# Tuning a minibinder against a winged helix regulator

A proline marks this site, sitting where a loop turns into a helix, with leucines and aspartates nearby. It belongs to the target, a two component transcriptional regulator of the winged helix family from the Microgenomates group.

Target sequence: MKRVLIVDDDSDLLKLYKQAFLNASFLVDDVSTIPSAEKLIASKKYDLILLDLLFPSTDTLSTIRFIRNKNTLNSETPILVLTNLETGEKTKKALEYGANECLFKVTQTPGAITKTALRLIGNNHSYTNH

Starting binder, 88 residues: MKKVPKKLIEEFIKFNEKLLKSKNVDIVFLALQGIYTLRKFAAEKDPKKQLQYFNIIEELTSTGAGHLKGEDRKILLKYFNKVKKKYL

Computed backbone of the complex, before any changes:
């Protein structure tokens, strides 16, 4: 079974994302704060991290750098980022800091997000298993 | 948003609120986003930001029309077309 970490501070959306991933046969950990997310990232290996960039009080770009730090279990884990910004520096920096893909949160249903997640996991295994 | 009646927005919001009862996770998501964006659209004074919210409503409507069937699809499209006609 694949394991996903979902990081989003909107409790209604978090429940919907969790339900969509459970329906796709994932083991799901969900958190609503960056400190809680970082504790899990340091202690558990995930097949995918779903990260909302829209935390009001925290620079989530630094969270991407934390995940990519060589001392974490998840330094190569696919990171799928949700944002409300179509263009601009924040989206570009997320990709530069190591996010694998950014999706616009308003237009991407939970079902569409799970399909993207499965594709990213599949692509990562292909490169690793040459 | 000077031309779009607040009552029309409130009716459109109420329609989305009824969709929250759906068992389809994607429909519930689209309804939540629709309610939020309609409220922002109605409250926004800046014409540039109003247009950005309108474009989001249009995109949510397009996606929602792909998920909804029958009468709910017709009602969704009816409300959006009324908003579009008044706004543009």
């Amino acid at each position: 079974m694949k394991r996903v970490l979902i990081v989003d501070d909107d409790s209604d959306l978090l429940k919907l994302y969790k339900q969509a991933f459970l329906n796709a046969s994932f083991l799901v950990d969900d958190v609503s704060t960056i400190p809680s997310a970082e504790k899990l990232i340091a202690s558990k290996k995930y097949d995918l991290i779903l990260l909302d960039l829209l935390f009001p009080s925290t620079d989530t770009l630094s969270t991407i750098r934390f995940i990519r730090n060589k001392n974490t279990l998840n330094s190569e884990t696919p990171i799928l980022v949700l944002t409300n910004l179509e263009t601009g520096e924040k989206t570009k920096k997320a990709l530069e800091y190591g996010a694998n893909e950014c999706l616009f949160k308003v237009t991407q249903t939970p079902g569409a997000i799970t399909k993207t997640a499965l594709r990213l996991i599949g692509n990562n295994h292909s490169y690793t298993n040459h | 948003m000077k031309k779009v009646p607040k009552k029309l927005i409130e009716e459109f919001i109420k329609f989305n609120e009824k969709l929250l009862k759906s068992k389809n996770v994607d429909i519930v998501f689209l309804a939540l986003q629709g309610i939020y964006t309609l409220r922002k659209f109605a409250a926004e004074k800046d014409p540039k930001k109003q247009l950005q919210y309108f474009n989001i409503i249009e995109e949510l409507t397009s996606t929602g029309a792909g998920h909804l069937k029958g009468e709910d699809r017709k009602i969704l499209l009816k409300y959006f077309n009324k908003v579009k006609k008044k706004y543009l």

Every structure and outcome here comes from computer prediction, with nothing measured in a lab. Each step alters the current lead, the best binder so far.

## L to R at position 60

Q: What happens when arginine replaces this leucine on the binder's third helix?

A: The predicted loss is large. Binder L60 rests against target V106. Arginine keeps that contact and hydrogen bonds to the valine's backbone, but binder F29 loses touch with V106. A charge may be unwelcome beside this nonpolar spot.

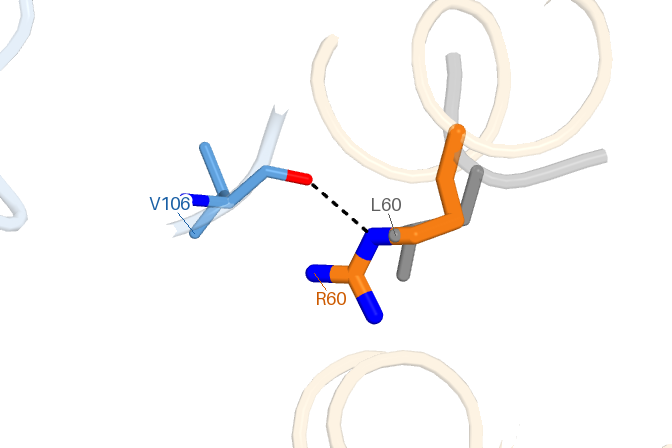
L to R at position 60 beside target V106, with the old side chain gray, the new one orange and target residues blue. Only one of the repeated predictions is pictured each time, with dashes for its possible hydrogen bonds; the discussion ignores those that don't recur across predictions.

## F to L at position 29

Q: Can leucine stand in for this phenylalanine on the binder's second helix?

A: The modelled interface deteriorates sharply. Binder F29 spans target L13, L16, V106 and Q108 through P110. With leucine, the binder cannot be placed reliably, suggesting that the broad ring matters.

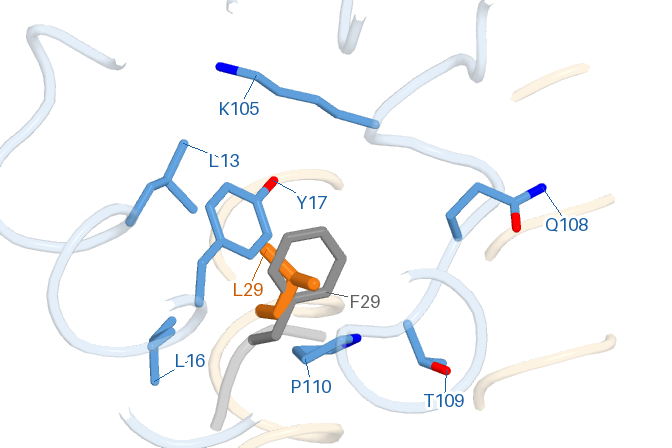
F to L at position 29, with target residues including L13, L16 and P110.

## D to N at position 26

Q: Does asparagine, similar in shape but neutral, serve in place of aspartate?

A: It brings a large predicted loss. Binder D26 touches target T109 and hydrogen bonds to the backbone of G111, while the variant has no dependable placement. Backbone amides at a helix's start favor negative charge, which may explain the difference.

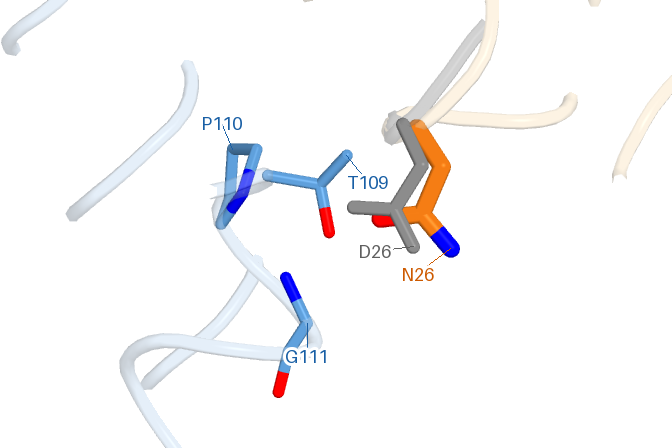
D to N at position 26, overlaid on the earlier pose beside target T109, P110 and G111.

## D to T at position 26, L to I at position 60

Q: How do threonine and isoleucine fare together?

A: A large loss is predicted. The original residues meet target T109, G111 and V106, but the variant's position is too uncertain to assign contacts or separate the substitutions.

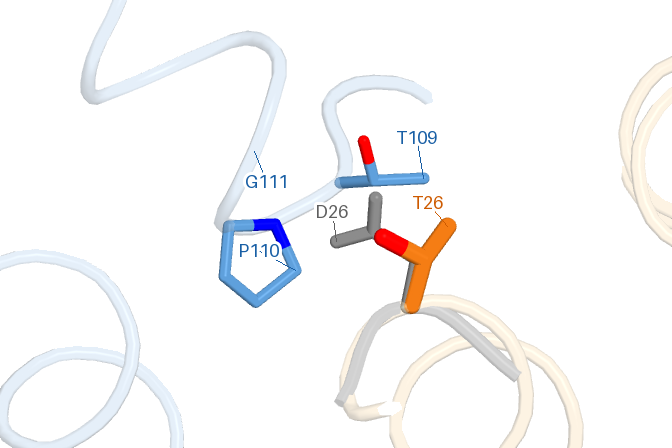
D to T at position 26, overlaid on the earlier pose near target T109 through G111.

## L to K at position 20, V to A at position 28

Q: What follows from lysine on the first helix and alanine on the second?

A: The modelled interface improves, and both substitutions enter the current lead. Binder position 20 has no lasting target contact either way, and A28 only grazes target L16, where valine had rested. Elsewhere, binder L32 now meets target D12 and L13, and binder Y36 hydrogen bonds to target D10. The smaller alanine may let the helix settle differently, though neither substitution is tested alone.

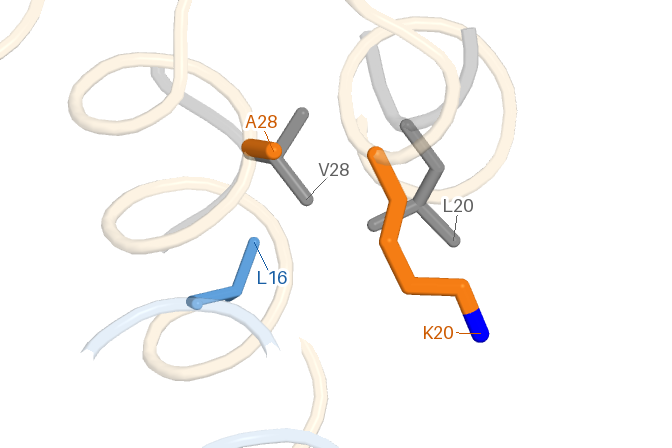
V to A at position 28 and L to K at position 20, with target L16.

## L to R at position 32

Q: Does arginine suit this position near the target's aspartates?

A: The result is a predicted loss. Arginine keeps leucine's contact with target L13 and trades D12 for a salt bridge to D10. Binder Y36 loses its hold on D10, so the new pairing may simply displace a useful one.

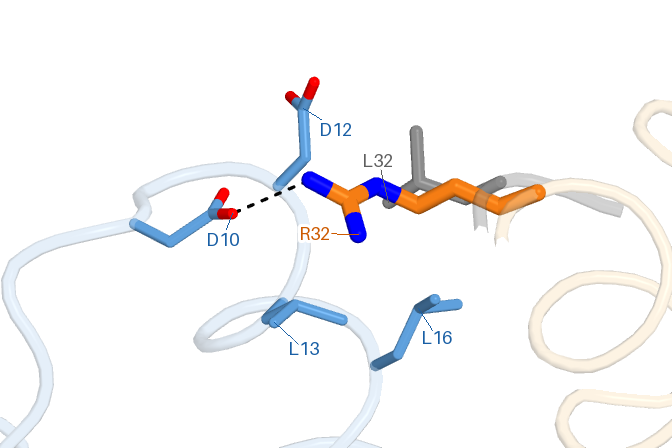
L to R at position 32 among target D10, D12, L13 and L16.

## Q to L at position 33, E to N at position 59

Q: What do leucine and asparagine do along the target's loop?

A: The modelled interface deteriorates. Binder position 33 shifts from target V106 to L13 and K105, while position 59 gives up a hydrogen bond to target T107 and touches V106. Binder F29 also loses target V106 and Q108. Either substitution could be responsible.

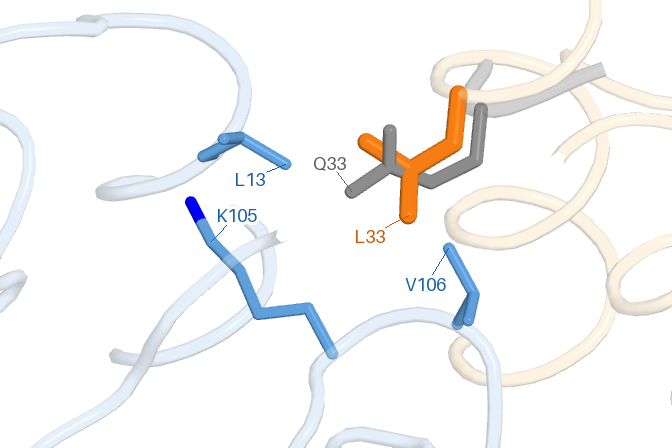
Q to L at position 33 near target L13, K105 and V106.

## Y to R at position 36

Q: How does arginine compare with tyrosine here?

A: It gives a predicted gain and joins the current lead. Tyrosine hydrogen bonds to target D10, whereas arginine forms salt bridges with D10 and D12, a charge match that probably explains the gain. Binder Q33 also acquires a hydrogen bond to the backbone of target V106.

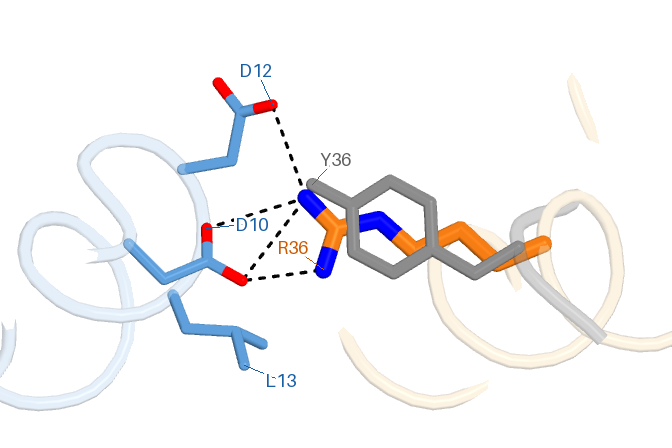
Y to R at position 36 beside target D10, D12 and L13.

## F to M at position 29

Q: Can flexible methionine do the ring's job?

A: A loss is predicted. Methionine retains much of the packing but misses target V106 and T107, and binder Q33 loses its backbone bond. A slender chain apparently covers this surface less well.

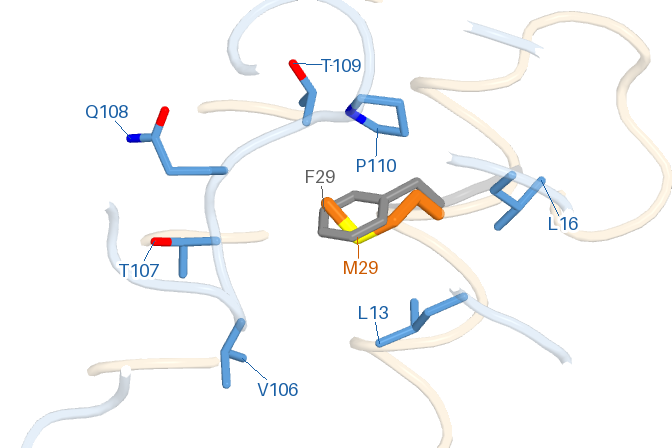
F to M at position 29, with target L13, L16 and V106 through P110.

## D to S at position 26, L to T at position 30

Q: What comes of small hydroxyl side chains at both positions?

A: The modelled interface deteriorates badly. Both original residues lie against target T109, and the variant finds no convincing arrangement. Removing aspartate's bond to target G111 is a plausible cause, but threonine may contribute.

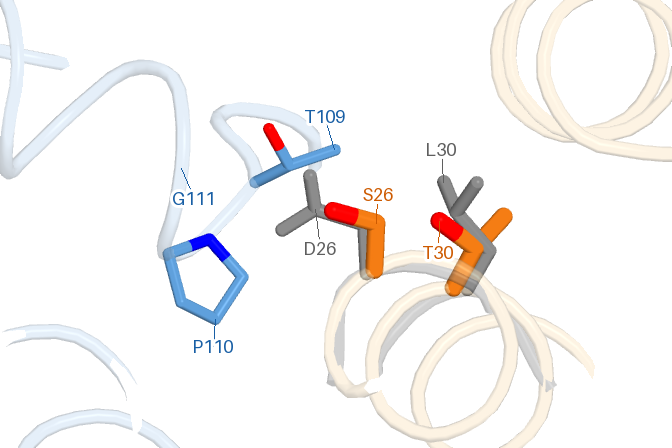
D to S at position 26 and L to T at position 30, overlaid on the earlier pose by target T109 through G111.

## D to P at position 26, T to N at position 63

Q: How does the binder respond to proline paired with asparagine?

A: The pair produces a large predicted loss, leaving its placement uncertain. Binder T63 only brushes target T109, so suspicion falls on proline, whose side chain cannot hydrogen bond to target G111, though its effect is not isolated.

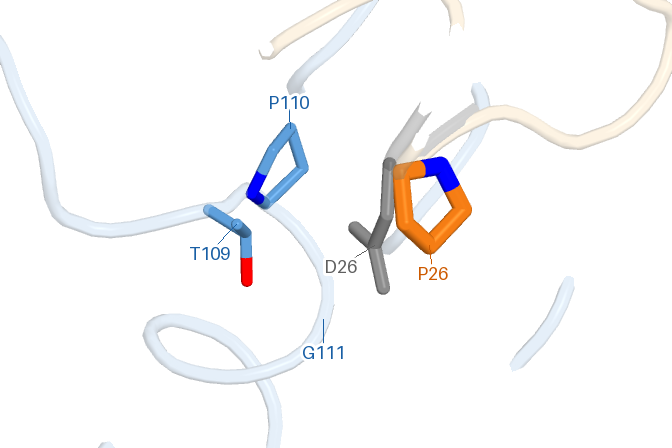
D to P at position 26, overlaid on the earlier pose next to target T109 through G111.

## F to W at position 29, R to Y at position 36

Q: What if a larger ring accompanies a return to tyrosine?

A: The modelled interface deteriorates. Tryptophan reaches target Y17 and K105 but leaves L13 and T107, while tyrosine replaces the salt bridges with a hydrogen bond to target D10. Because this reverses an earlier gain, tryptophan's own effect is unclear.

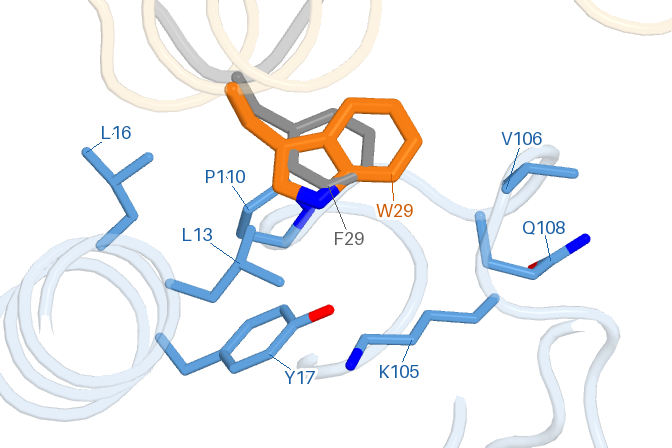
F to W at position 29, with target residues including L13, Y17 and K105.

## R to E at position 36

Q: What does reversing the charge do?

A: It causes a predicted loss. The salt bridges to target D10 and D12 vanish, and glutamate makes no stable contact, as expected of an acid facing acids.

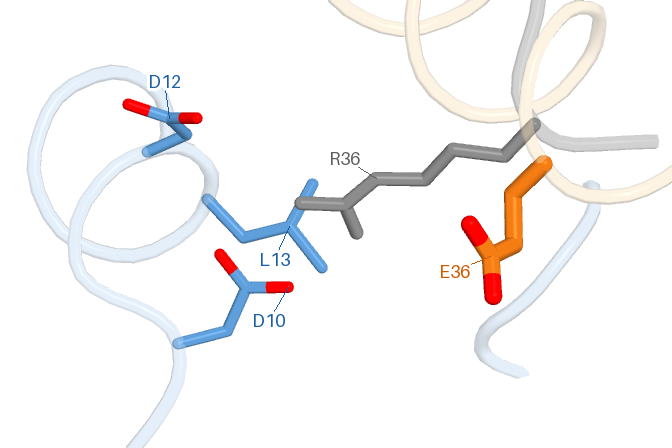
R to E at position 36 near target D10, D12 and L13.

## V to Y at position 25, F to L at position 29

Q: Can the aromatic ring move one helical turn earlier?

A: The predicted loss is large. Tyrosine keeps target Q19 and P110 but exchanges L16 for A20 and N23. Leucine lacks phenylalanine's contacts with target V106 through T109, consistent with its poor showing alone.

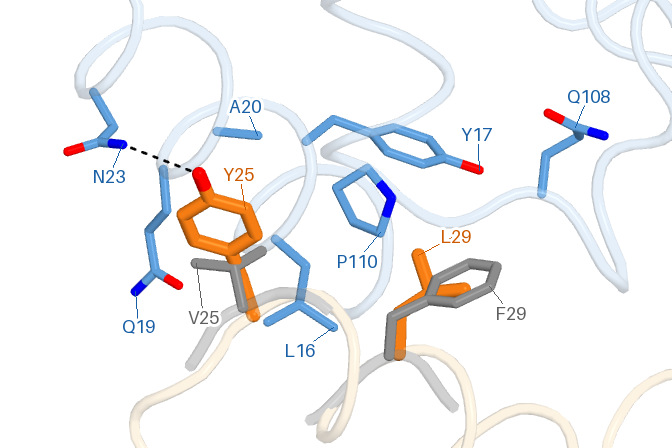
V to Y at position 25 and F to L at position 29, with target residues including L16, Q19, N23 and P110.

## D to S at position 26, Q to M at position 33

Q: How does serine fare alongside methionine?

A: The modelled interface deteriorates greatly. Serine still touches target T109, and methionine lies against L13 and V106, but the hydrogen bonds to the target backbone at G111 and V106 are gone. Packing alone seems a poor replacement.

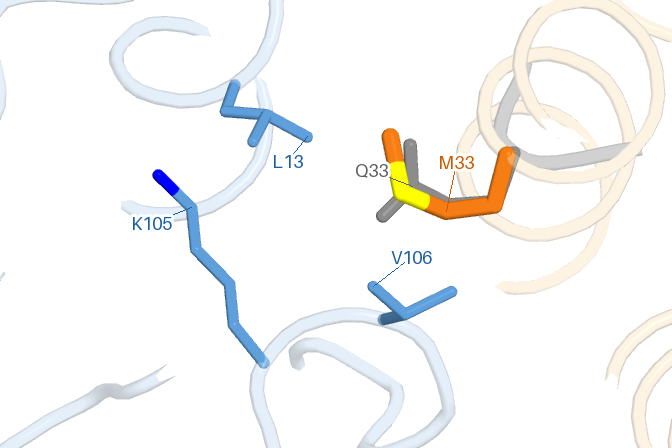
Q to M at position 33 beside target L13, K105 and V106.

## D to V at position 26, F to V at position 29

Q: Is valine suited to both positions?

A: A large predicted loss follows, with no trustworthy binding geometry. Valine's side chain cannot bond to target G111 and is probably too short to span L13 to P110 as the ring does.

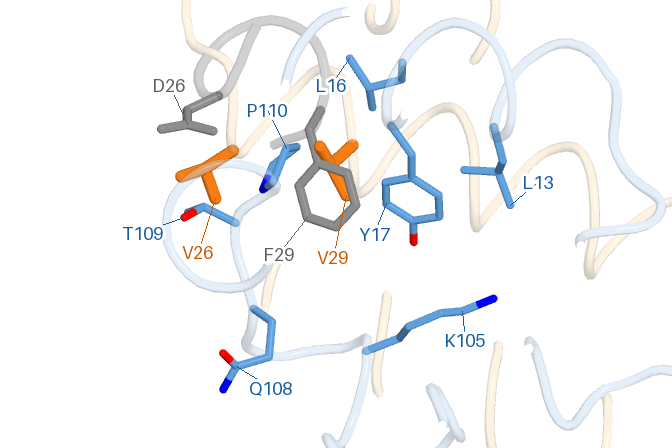
D to V at position 26 and F to V at position 29, with target residues including L13, T109 and P110.

## V to F at position 25, F to E at position 29

Q: What results from this combination of phenylalanine and glutamate?

A: The modelled interface deteriorates severely. Both original residues touch target L16 and P110, while the variant has no clear docking position. Burying glutamate among nonpolar groups is likely costly, though the new phenylalanine may share the blame.

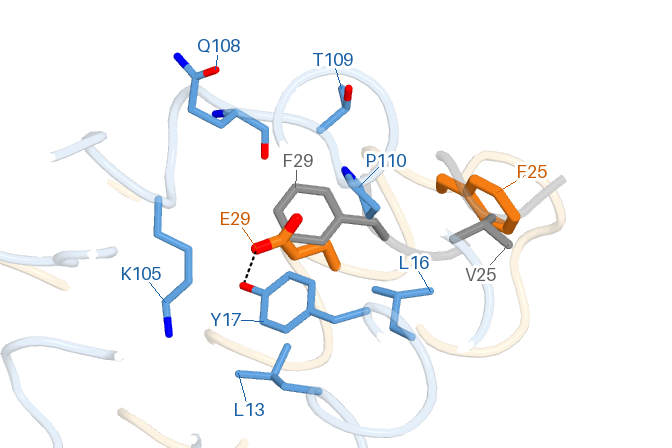
V to F at position 25 and F to E at position 29, with target residues including L13, L16 and P110.

## L to I at position 30

Q: Does moving the side chain's branch point matter?

A: The prediction is essentially unchanged, and the current lead keeps leucine. Either residue rests on target T109. Binder I56 picks up target F104 and V106 without evident benefit.

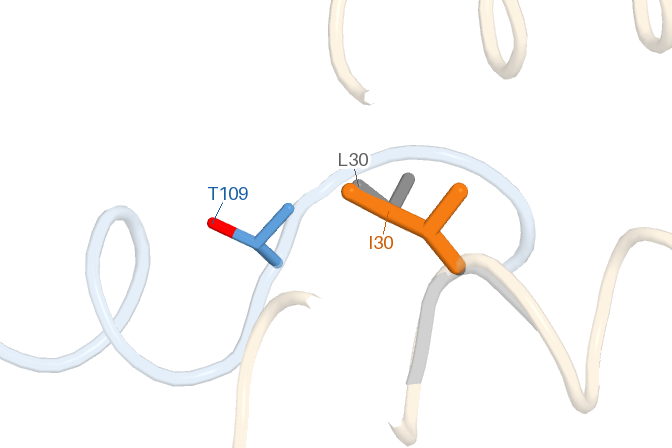
L to I at position 30 against target T109.

## Q to R at position 33, R to Q at position 36

Q: What happens when glutamine and arginine swap places?

A: The swap yields a large predicted loss. Binder R33 touches target L13 instead of bonding to V106, and binder Q36 scarcely reaches target D10, leaving no salt bridges there. Where the charge sits appears to matter.

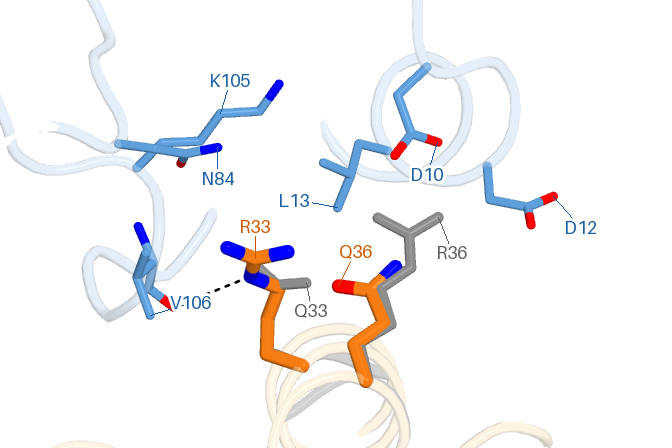
Q to R at position 33 and R to Q at position 36, with target residues including D10, D12, L13 and V106.

## What this target wants

The best design carries L to K at position 20, V to A at position 28 and Y to R at position 36, together a large predicted gain over the start.

Final sequence: MKKVPKKLIEEFIKFNEKLKKSKNVDIAFLALQGIRTLRKFAAEKDPKKQLQYFNIIEELTSTGAGHLKGEDRKILLKYFNKVKKKYL

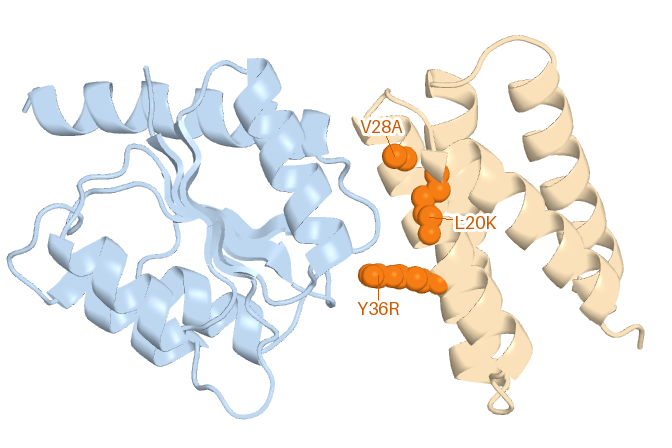
The final complex, with the target pale blue, the binder pale orange and side chains that differ from the start as orange spheres.

The predictions favor an interface carried by the binder's second helix. Position 29 prefers phenylalanine, spanning target L13, L16 and V106 through P110. Position 26 prefers aspartate, bonded to the backbone of target G111, and every variant without it shows a large predicted loss. Arginine at position 36 complements target D10 and D12. Glutamine at position 33 bonds to the backbone of target V106, although it is never substituted alone.

Around these, binder V25, L30, L32 and L60 supply nonpolar packing, with isoleucine tolerated at position 30, and binder E59 hydrogen bonds to target T107. The predictions also favor keeping binder K20 and A28 as a pair. They argue against nonaromatic side chains at position 29, neutral ones at 26, an acid at 36, and arginine at 32 or 60, even where it adds a polar bond.